Minibinder designs against a probable carboxymuconolactone decarboxylase

The binder covered a mostly helical surface near the N-terminus of its target, a probable carboxymuconolactone decarboxylase from bacteria. Arginine and lysine side chains lay there alongside a patch of tyrosine, alanine and valine, with a polar loop close by. The structures and binding effects described here were all predicted by computation, and none was measured in an experiment.

Target sequence: MAKTRLEVGRDILKQTLGDAYYAQRVDSTNSFNGSLRRLTDEYCFGEVWGDETLTPKQRSMLVIALLACMGRVQELKTHVGGAVNNGCNVEEIRAVMMQVAIYCGIPAGVEGTRTAEGVLRERKLID

Starting binder sequence: SELASEIYDTILDIYDLEQDINENAHKLSEEDKEKFLEEVKEIMKEAKGIKDYFKNEGTEDQYGEIKEELEEVKEELKELKEEVEEKVNN

A model of the two together, with the target as the first chain:
């Protein structure tokens, strides 16, 4: 039985962002936001994340760099957790934030590092 | 757990059907559209009831009963999906 792109996307979403995140997402879904969330599930996760040209770990590194550069702190918190779930270690996450500091500016790197520290500390991966 | 994930997947599947009905509304009589959306509402109420029971009172001893109730919801959803597809395509 082949899974649909939407089903694959929801599986990847759960694997990347975690069961607690998925529960909260479903609990907050409604008729107003449901269409955008379905689009995200199907195409962001099912199509793009589902393309194995890059590993989930590599995609997590890309997305935390992009979110840090854009200053999207709430999404960055979610995706640093996703990076850990997808196998990024503390050193790799630090290295990504150093890249952000150089190419997006020191303030973006500082904010990204601070956000990552919070997530990593919550996960007991750093003091 | 796998059961929690299945419950949440089912709730999203119900929202997906609601979206499909609305996007295909131009292919449905107003009467059929209203009937289908009311049926979606009833199925959603059942699914959310199962979710609430699972979160508040679900122990491993009760997982079999919860799964059985969920399978009934999934069967109702499957039947509604088929009915919607029939009306949209005919």
């Amino acid at each position: 039985m082949a899974k649909t792109r939407l089903e694959v996307g929801r599986d990847i979403l759960k694997q990347t962002l975690g069961d607690a995140y998925y529960a909260q997402r479903v609990d907050s879904t409604n008729s107003f936001n449901g269409s955008l969330r379905r689009l995200t599930d199907e195409y962001c996760f099912g199509e793009v994340w589902g393309d194995e040209t890059l590993t989930p770990k590599q995609r997590s590194m890309l997305v935390i760099a992009l979110l840090a550069c854009m200053g999207r702190v709430q999404e960055l918190k979610t995706h640093v957790g996703g990076a850990v779930n997808n196998g990024c270690n503390v050193e790799e996450i630090r290295a990504v934030m150093m890249q952000v500091a150089i190419y997006c500016g020191i303030p973006a790197g500082v904010e990204g590092t601070r956000t990552a520290e919070g997530v990593l500390r919550e996960r007991k991966l750093i003091d | 757990s796998e059961l929690a994930s299945e419950i949440y997947d089912t709730i999203l599947d119900i929202y997906d059907l609601e979206q499909d009905i609305n996007e295909n509304a131009h292919k449905l009589s107003e009467e059929d559209k209203e009937k289908f959306l009311e049926e979606v509402k009833e199925i959603m109420k059942e699914a959310k009831g199962i979710k609430d029971y699972f979160k508040n009172e679900g122990t491993e001893d009760q997982y079999g009963e919860i799964k059985e109730e969920l399978e009934e919801v999934k069967e109702e959803l499957k039947e509604l999906k088929e009915e919607v597809e029939e009306k949209v395509n005919n």

The binder had 90 residues in three helices. Along helix 1, its Y8, I11 and L12 gathered around target V26, while its D9, D13, D16 and D20 formed salt bridges among target R10, K14 and R38. From helix 2, binder K51 and K55 reached target D27. Each design was made from, and compared with, the best one so far, called the baseline. Mutations always refer to the binder.

E72K made no appreciable difference to predicted binding. Position 72 lay on helix 3, and neither glutamate nor lysine kept up a contact with the target, so the reversed charge presumably had nothing to act on. The starting design remained the baseline.

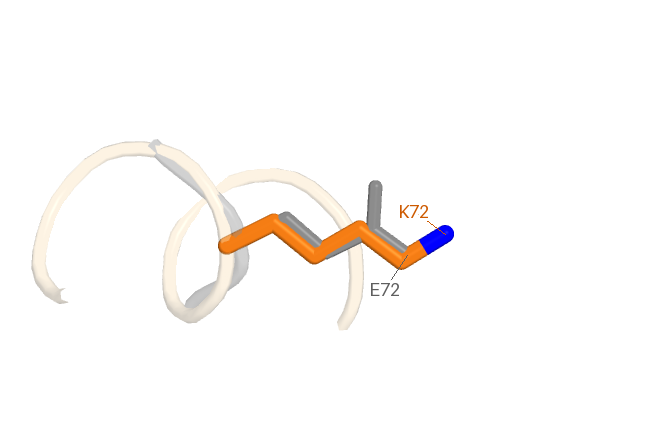
E72K, with no target residue near enough to draw; close-ups show the old side chain in gray, the new one in orange and target residues in blue. Dashes in these pictures mark polar contacts in a single prediction; only those that persist from model to model count as bonds in the text.

Q19V was computed to be unfavorable and was dropped. The glutamine on helix 1 had rested against target S35 and R38 and hydrogen bonded to R38, whereas the short, nonpolar valine only lay against R38. Binder E23 gained a salt bridge to that arginine, but binder D16 lost its own, and binder E18 lost a hydrogen bond to target S31. Valine may have been too short for the site, and its branching close to the backbone also suits helices poorly.

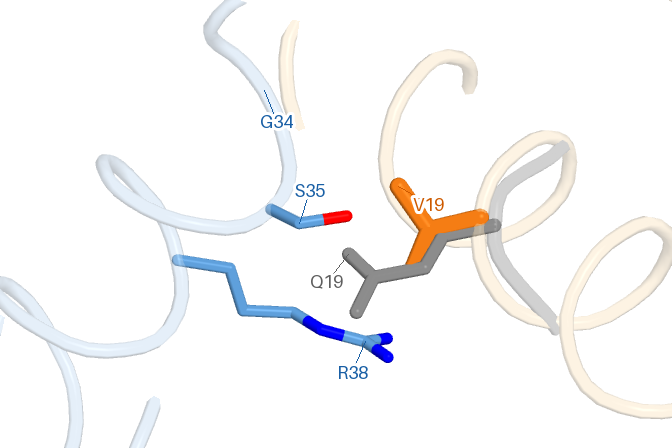
Q19V beside target G34, S35 and R38.

D9E/D20V gave a large predicted loss. In the baseline, binder D9 had formed a salt bridge with target K14 and a hydrogen bond with target Y22, and binder D20 had paired with target R38. The mutant could not be placed on the target with confidence, so its contacts were unknown. Lengthening one acid and removing the other could have disturbed both sites, but the effects could not be separated.

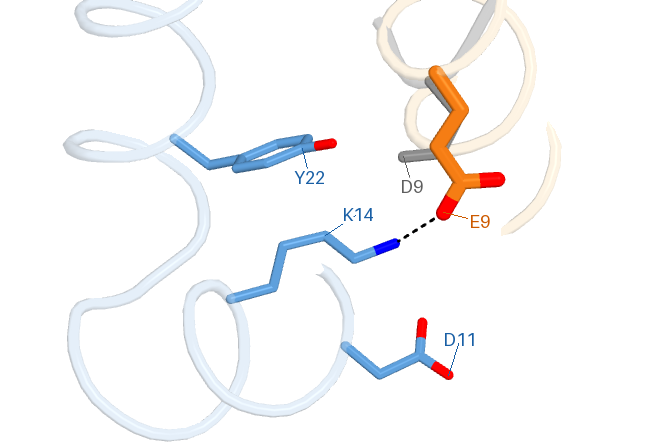
The D9E mutation of D9E/D20V, with target D11, K14 and Y22.

With E18L came a predicted loss. The glutamate on helix 1 had hydrogen bonded to target S31, which a leucine side chain cannot do, and the leucine found no lasting partner. Binder L12 and Y15 also lost their packing and backbone hydrogen bond, respectively, at target T29, and binder D13 lost its salt bridge to target R10. The cost may have come from this wider loosening, and E18 was retained.

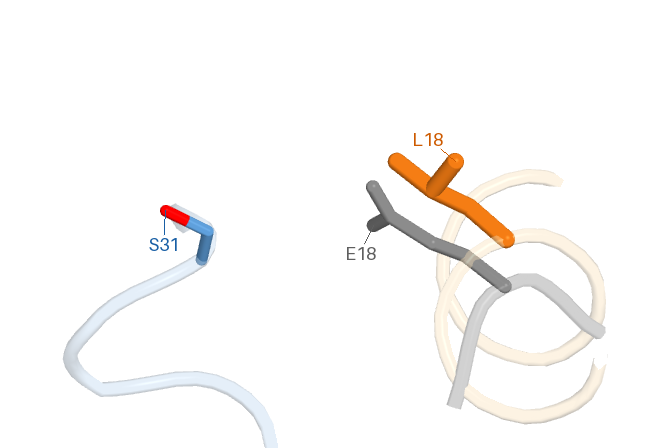
E18L next to target S31.

Y8H/D16P was computed to be strongly unfavorable. Binder Y8 had lain across target Y22, A23 and V26. Binder D16 had bridged target R10 and R38, also touching R38 and hydrogen bonding to it through the backbone. No reliable arrangement of the complex emerged for the mutant. Proline removes the charge and tends to break a helix, making it a plausible cause, although the histidine could have contributed.

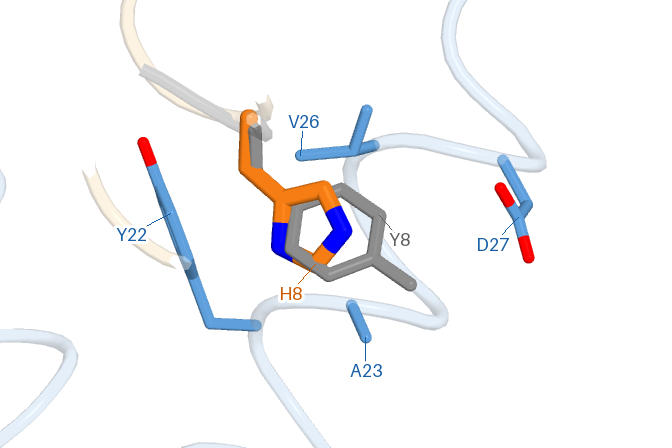
The Y8H mutation of Y8H/D16P, with target Y22, A23, V26 and D27.

Y15K produced a predicted gain and became the baseline. The tyrosine on helix 1 had packed against target T29 and N30 and hydrogen bonded to the backbone of T29. Lysine still lay against T29, but bonded to the backbone of both target V26 and T29. A flexible chain ending in an amino group is well suited to reaching exposed carbonyl oxygens where a helix gives way to a loop, which may explain the gain.

Farther along, binder Q19 gained a hydrogen bond to target S35, and binder E23 a salt bridge to target R38. Binder D16 gave up its packing and backbone bond with R38, and binder E18 its bond to target S31, so that E18 bond was evidently dispensable.

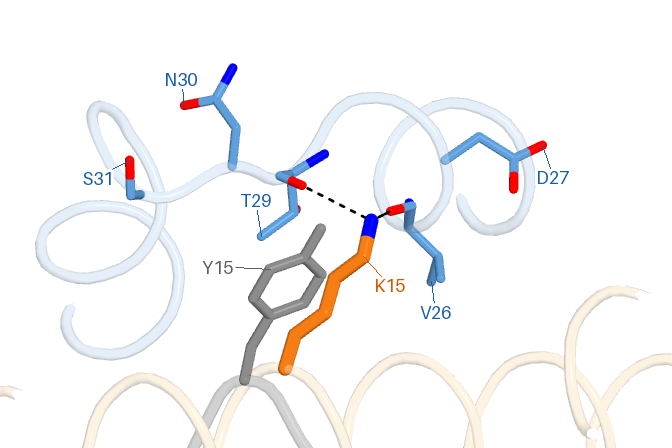
Y15K among target V26, D27, T29, N30 and S31.

L12W led to a large predicted loss against the new baseline. Leucine had sat in the middle of the interface, against target R10, Y22, V26 and T29. Tryptophan kept R10, Y22 and V26 but touched target R25 in place of T29. That small exchange did not account for the size of the loss, though the bulky ring may have fitted poorly between the helices. L12 stayed.

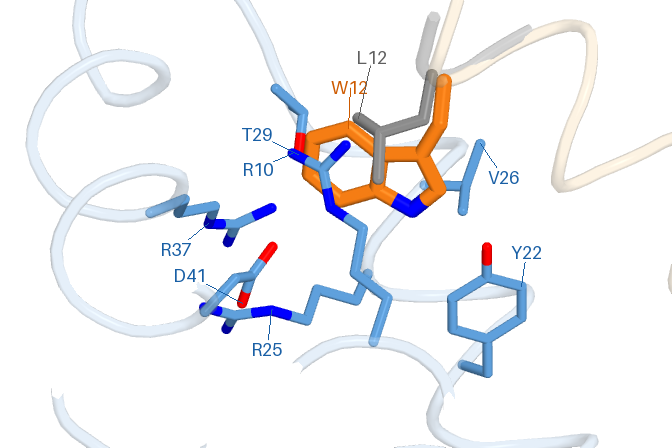
L12W with target R10, Y22, R25, V26, T29, R37 and D41.

D20N was computed to be unfavorable and was not kept. Asparagine is nearly the same size as aspartate but neutral, and it made no stable contact where the acid had paired with target R38. Binder D16 also lost its salt bridge to R38, and binder Q19 its packing there. This suggested that the charge at position 20 helped hold the arginine in place for its neighbors.

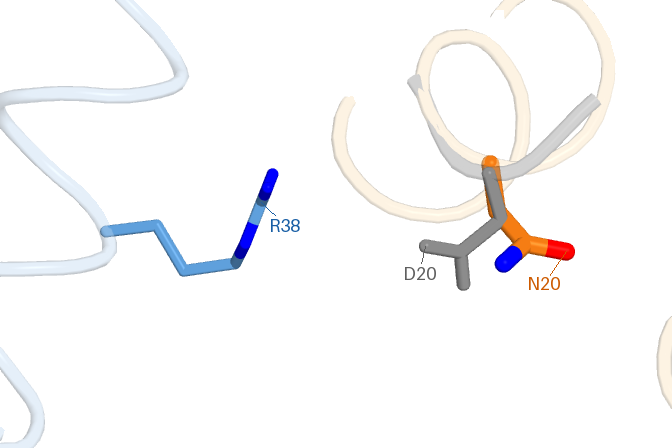
D20N beside target R38.

For K51R, the prediction was essentially neutral. Lysine and arginine each formed a salt bridge from helix 2 to target D27, so either positive side chain appeared to serve. The baseline kept K51.

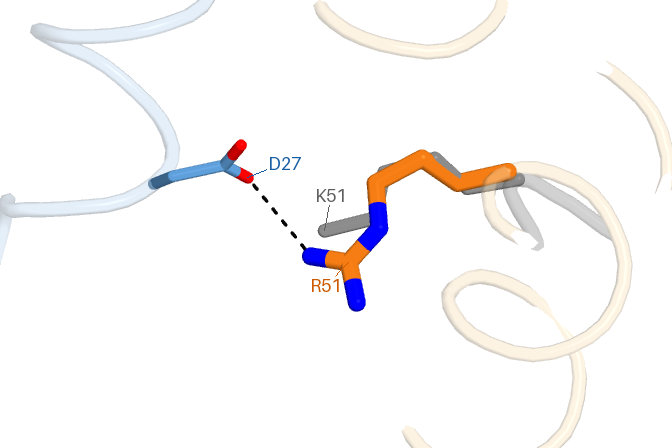
K51R facing target D27.

K15Y/V88I resulted in a predicted loss. The restored tyrosine again packed against target T29 and N30 and bonded to the T29 backbone, without lysine's bond to target V26. The earlier contacts of binder D16 and E18 returned, while the Q19 bond to target S35 and the E23 bridge to target R38 disappeared. Position 88, on helix 3, stayed clear of the target with either side chain. Since Y15K alone had been favorable, reversing it was the likely cause, and K15 was retained.

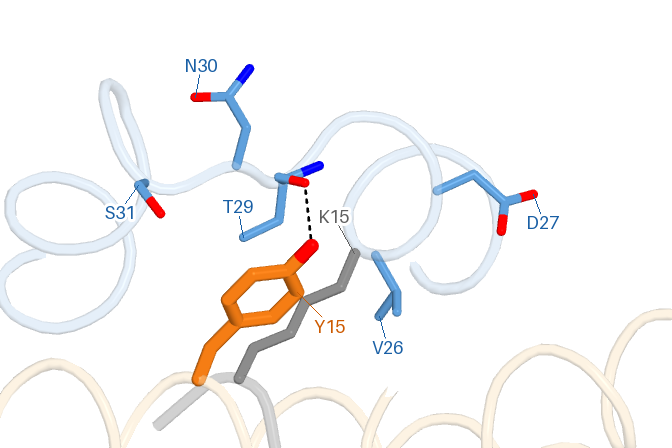
The K15Y mutation of K15Y/V88I, with target V26, D27, T29, N30 and S31.

A large predicted loss followed D9I/D13W. Binder D9 had engaged target K14 and Y22, while binder D13 only grazed target R10 in this baseline. The mutant's position on the target was too uncertain to assign contacts. Exchanging acids for hydrophobic residues beside a basic surface probably cost electrostatic attraction, though neither mutation was tested alone.

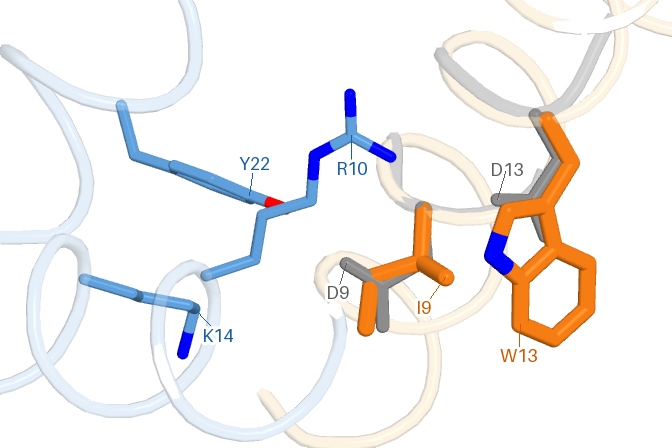
D9I/D13W with target R10, K14 and Y22.

Y8R was computed to be highly unfavorable and was discarded. Like the tyrosine, arginine lay against target Y22, A23 and V26, and it even added a salt bridge to target D27. The contacts alone therefore did not explain the result. One possibility was that a flexible, charged chain covered this largely nonpolar patch less well than a broad aromatic ring.

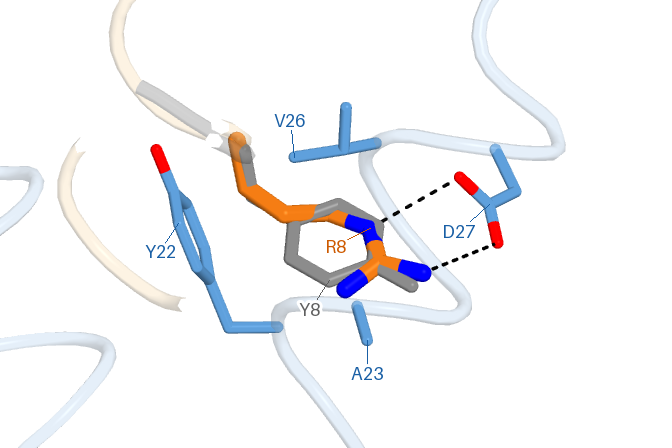
Y8R over target Y22, A23, V26 and D27.

Y8H/E23Y brought a predicted loss, leaving the baseline unchanged. Histidine preserved the packing against target Y22, A23 and V26, though with a smaller, more polar ring. Tyrosine at binder position 23 gave up the salt bridge to target R38 and made no lasting contact instead. Binder D16 went from a salt bridge with R38 to simple packing, and binder Q19 no longer packed against it. Either mutation could have been responsible. That Y8H allowed a modelled interface here also pointed tentatively to proline as the main trouble in Y8H/D16P.

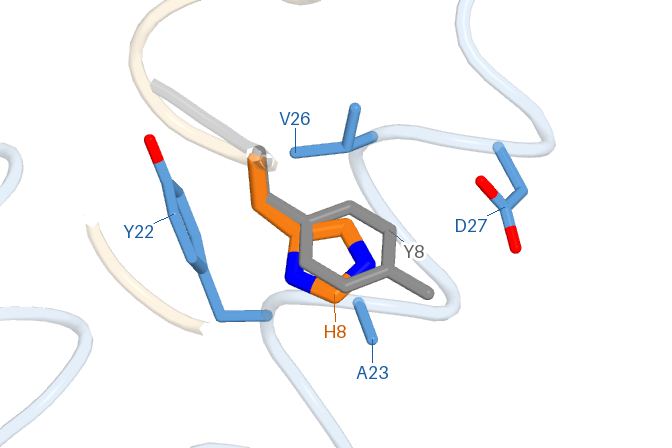
The Y8H mutation of Y8H/E23Y, with target Y22, A23, V26 and D27.

S5I/Q19L was computed to be favorable, and both mutations joined K15 in the baseline. Near the start of helix 1, serine had hydrogen bonded to target K14, whereas isoleucine packed against target D19. At binder position 19, glutamine had bonded to target S35 and rested on S35 and R38, whereas leucine lay against target G34 and R38. Binder D16 regained its backbone bond to R38, and binder L12 lost touch with target T29.

Leucine favors helices and reaches farther than the valine tried earlier, so it may have better covered the surface left open by the glycine and the nonpolar stem of the arginine. The gain belonged to the pair, however, as neither mutation was made separately.

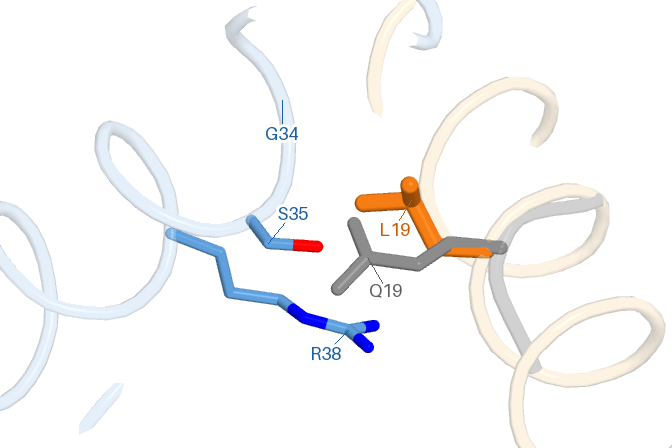
The Q19L mutation of S5I/Q19L, with target G34, S35 and R38.

Y8N/L12F showed a predicted loss and was set aside. The small, polar asparagine touched only target V26, losing tyrosine's hold on target Y22 and A23. Phenylalanine kept leucine's contacts with target R10, Y22 and V26 and added T29. Reduced coverage at position 8 was a plausible cause, but the larger ring at position 12 could also have been costly.

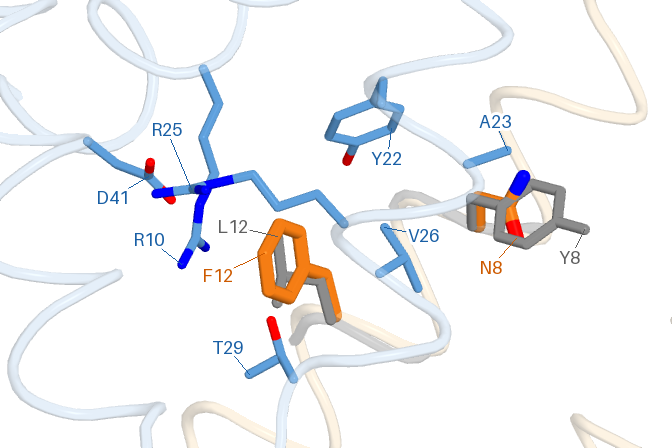
Y8N/L12F with target R10, Y22, A23, R25, V26, T29 and D41.

K45S/E65A left predicted binding about the same and was not adopted. Position 45 on helix 2 and position 65 on helix 3 had no persistent target contact before or after, consistent with their charges mattering little to the interface.

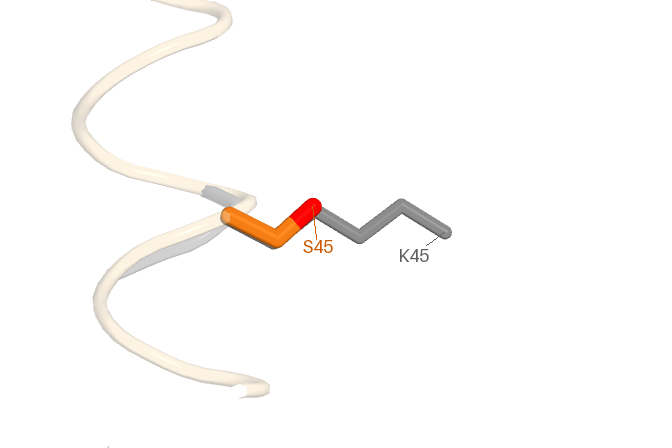
The K45S mutation of K45S/E65A, with no target residue close enough to draw.

The best design overall was S5I/Y15K/Q19L. It represented a predicted gain over the starting binder, and its interface was modelled with confidence.

Final binder sequence: SELAIEIYDTILDIKDLELDINENAHKLSEEDKEKFLEEVKEIMKEAKGIKDYFKNEGTEDQYGEIKEELEEVKEELKELKEEVEEKVNN

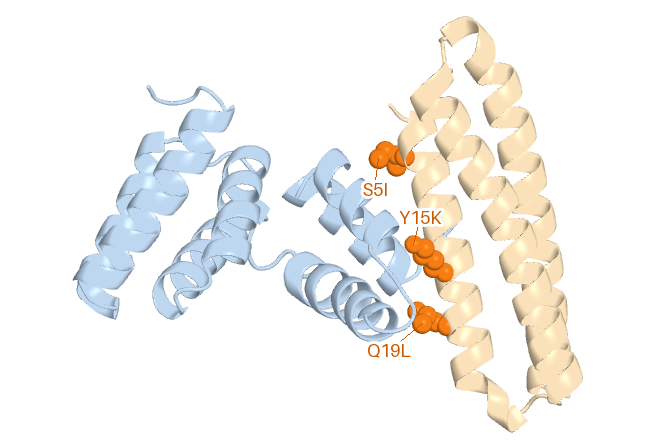
The final complex, with the target in pale blue, the binder in pale orange and the side chains changed from the start as orange spheres.

For this target, the predictions favored an interface carried by binder helix 1, with a nonpolar center flanked by charged groups. The center was best served by tyrosine at position 8 over target Y22, A23 and V26, and leucine at 12 against target R10, Y22 and V26, with I11 alongside. Lysine was preferred to tyrosine at 15, where it reached the backbone of target V26 and T29. Isoleucine at 5 and leucine at 19 were favored together, and either lysine or arginine at 51 suited target D27.

The predictions also favored keeping acids opposite the basic surface: binder D9 for target K14 and Y22, D16 for target R10 and R38, and D20 and E23 for R38. Of these, only D20 was tested alone. They argued against arginine at 8, tryptophan at 12, leucine at 18, valine at 19 and asparagine at 20, and, on the weaker evidence of paired mutations, against small polar residues at 8, proline at 16 and hydrophobic replacements for the helix 1 acids. Changing charges away from the interface offered no predicted benefit.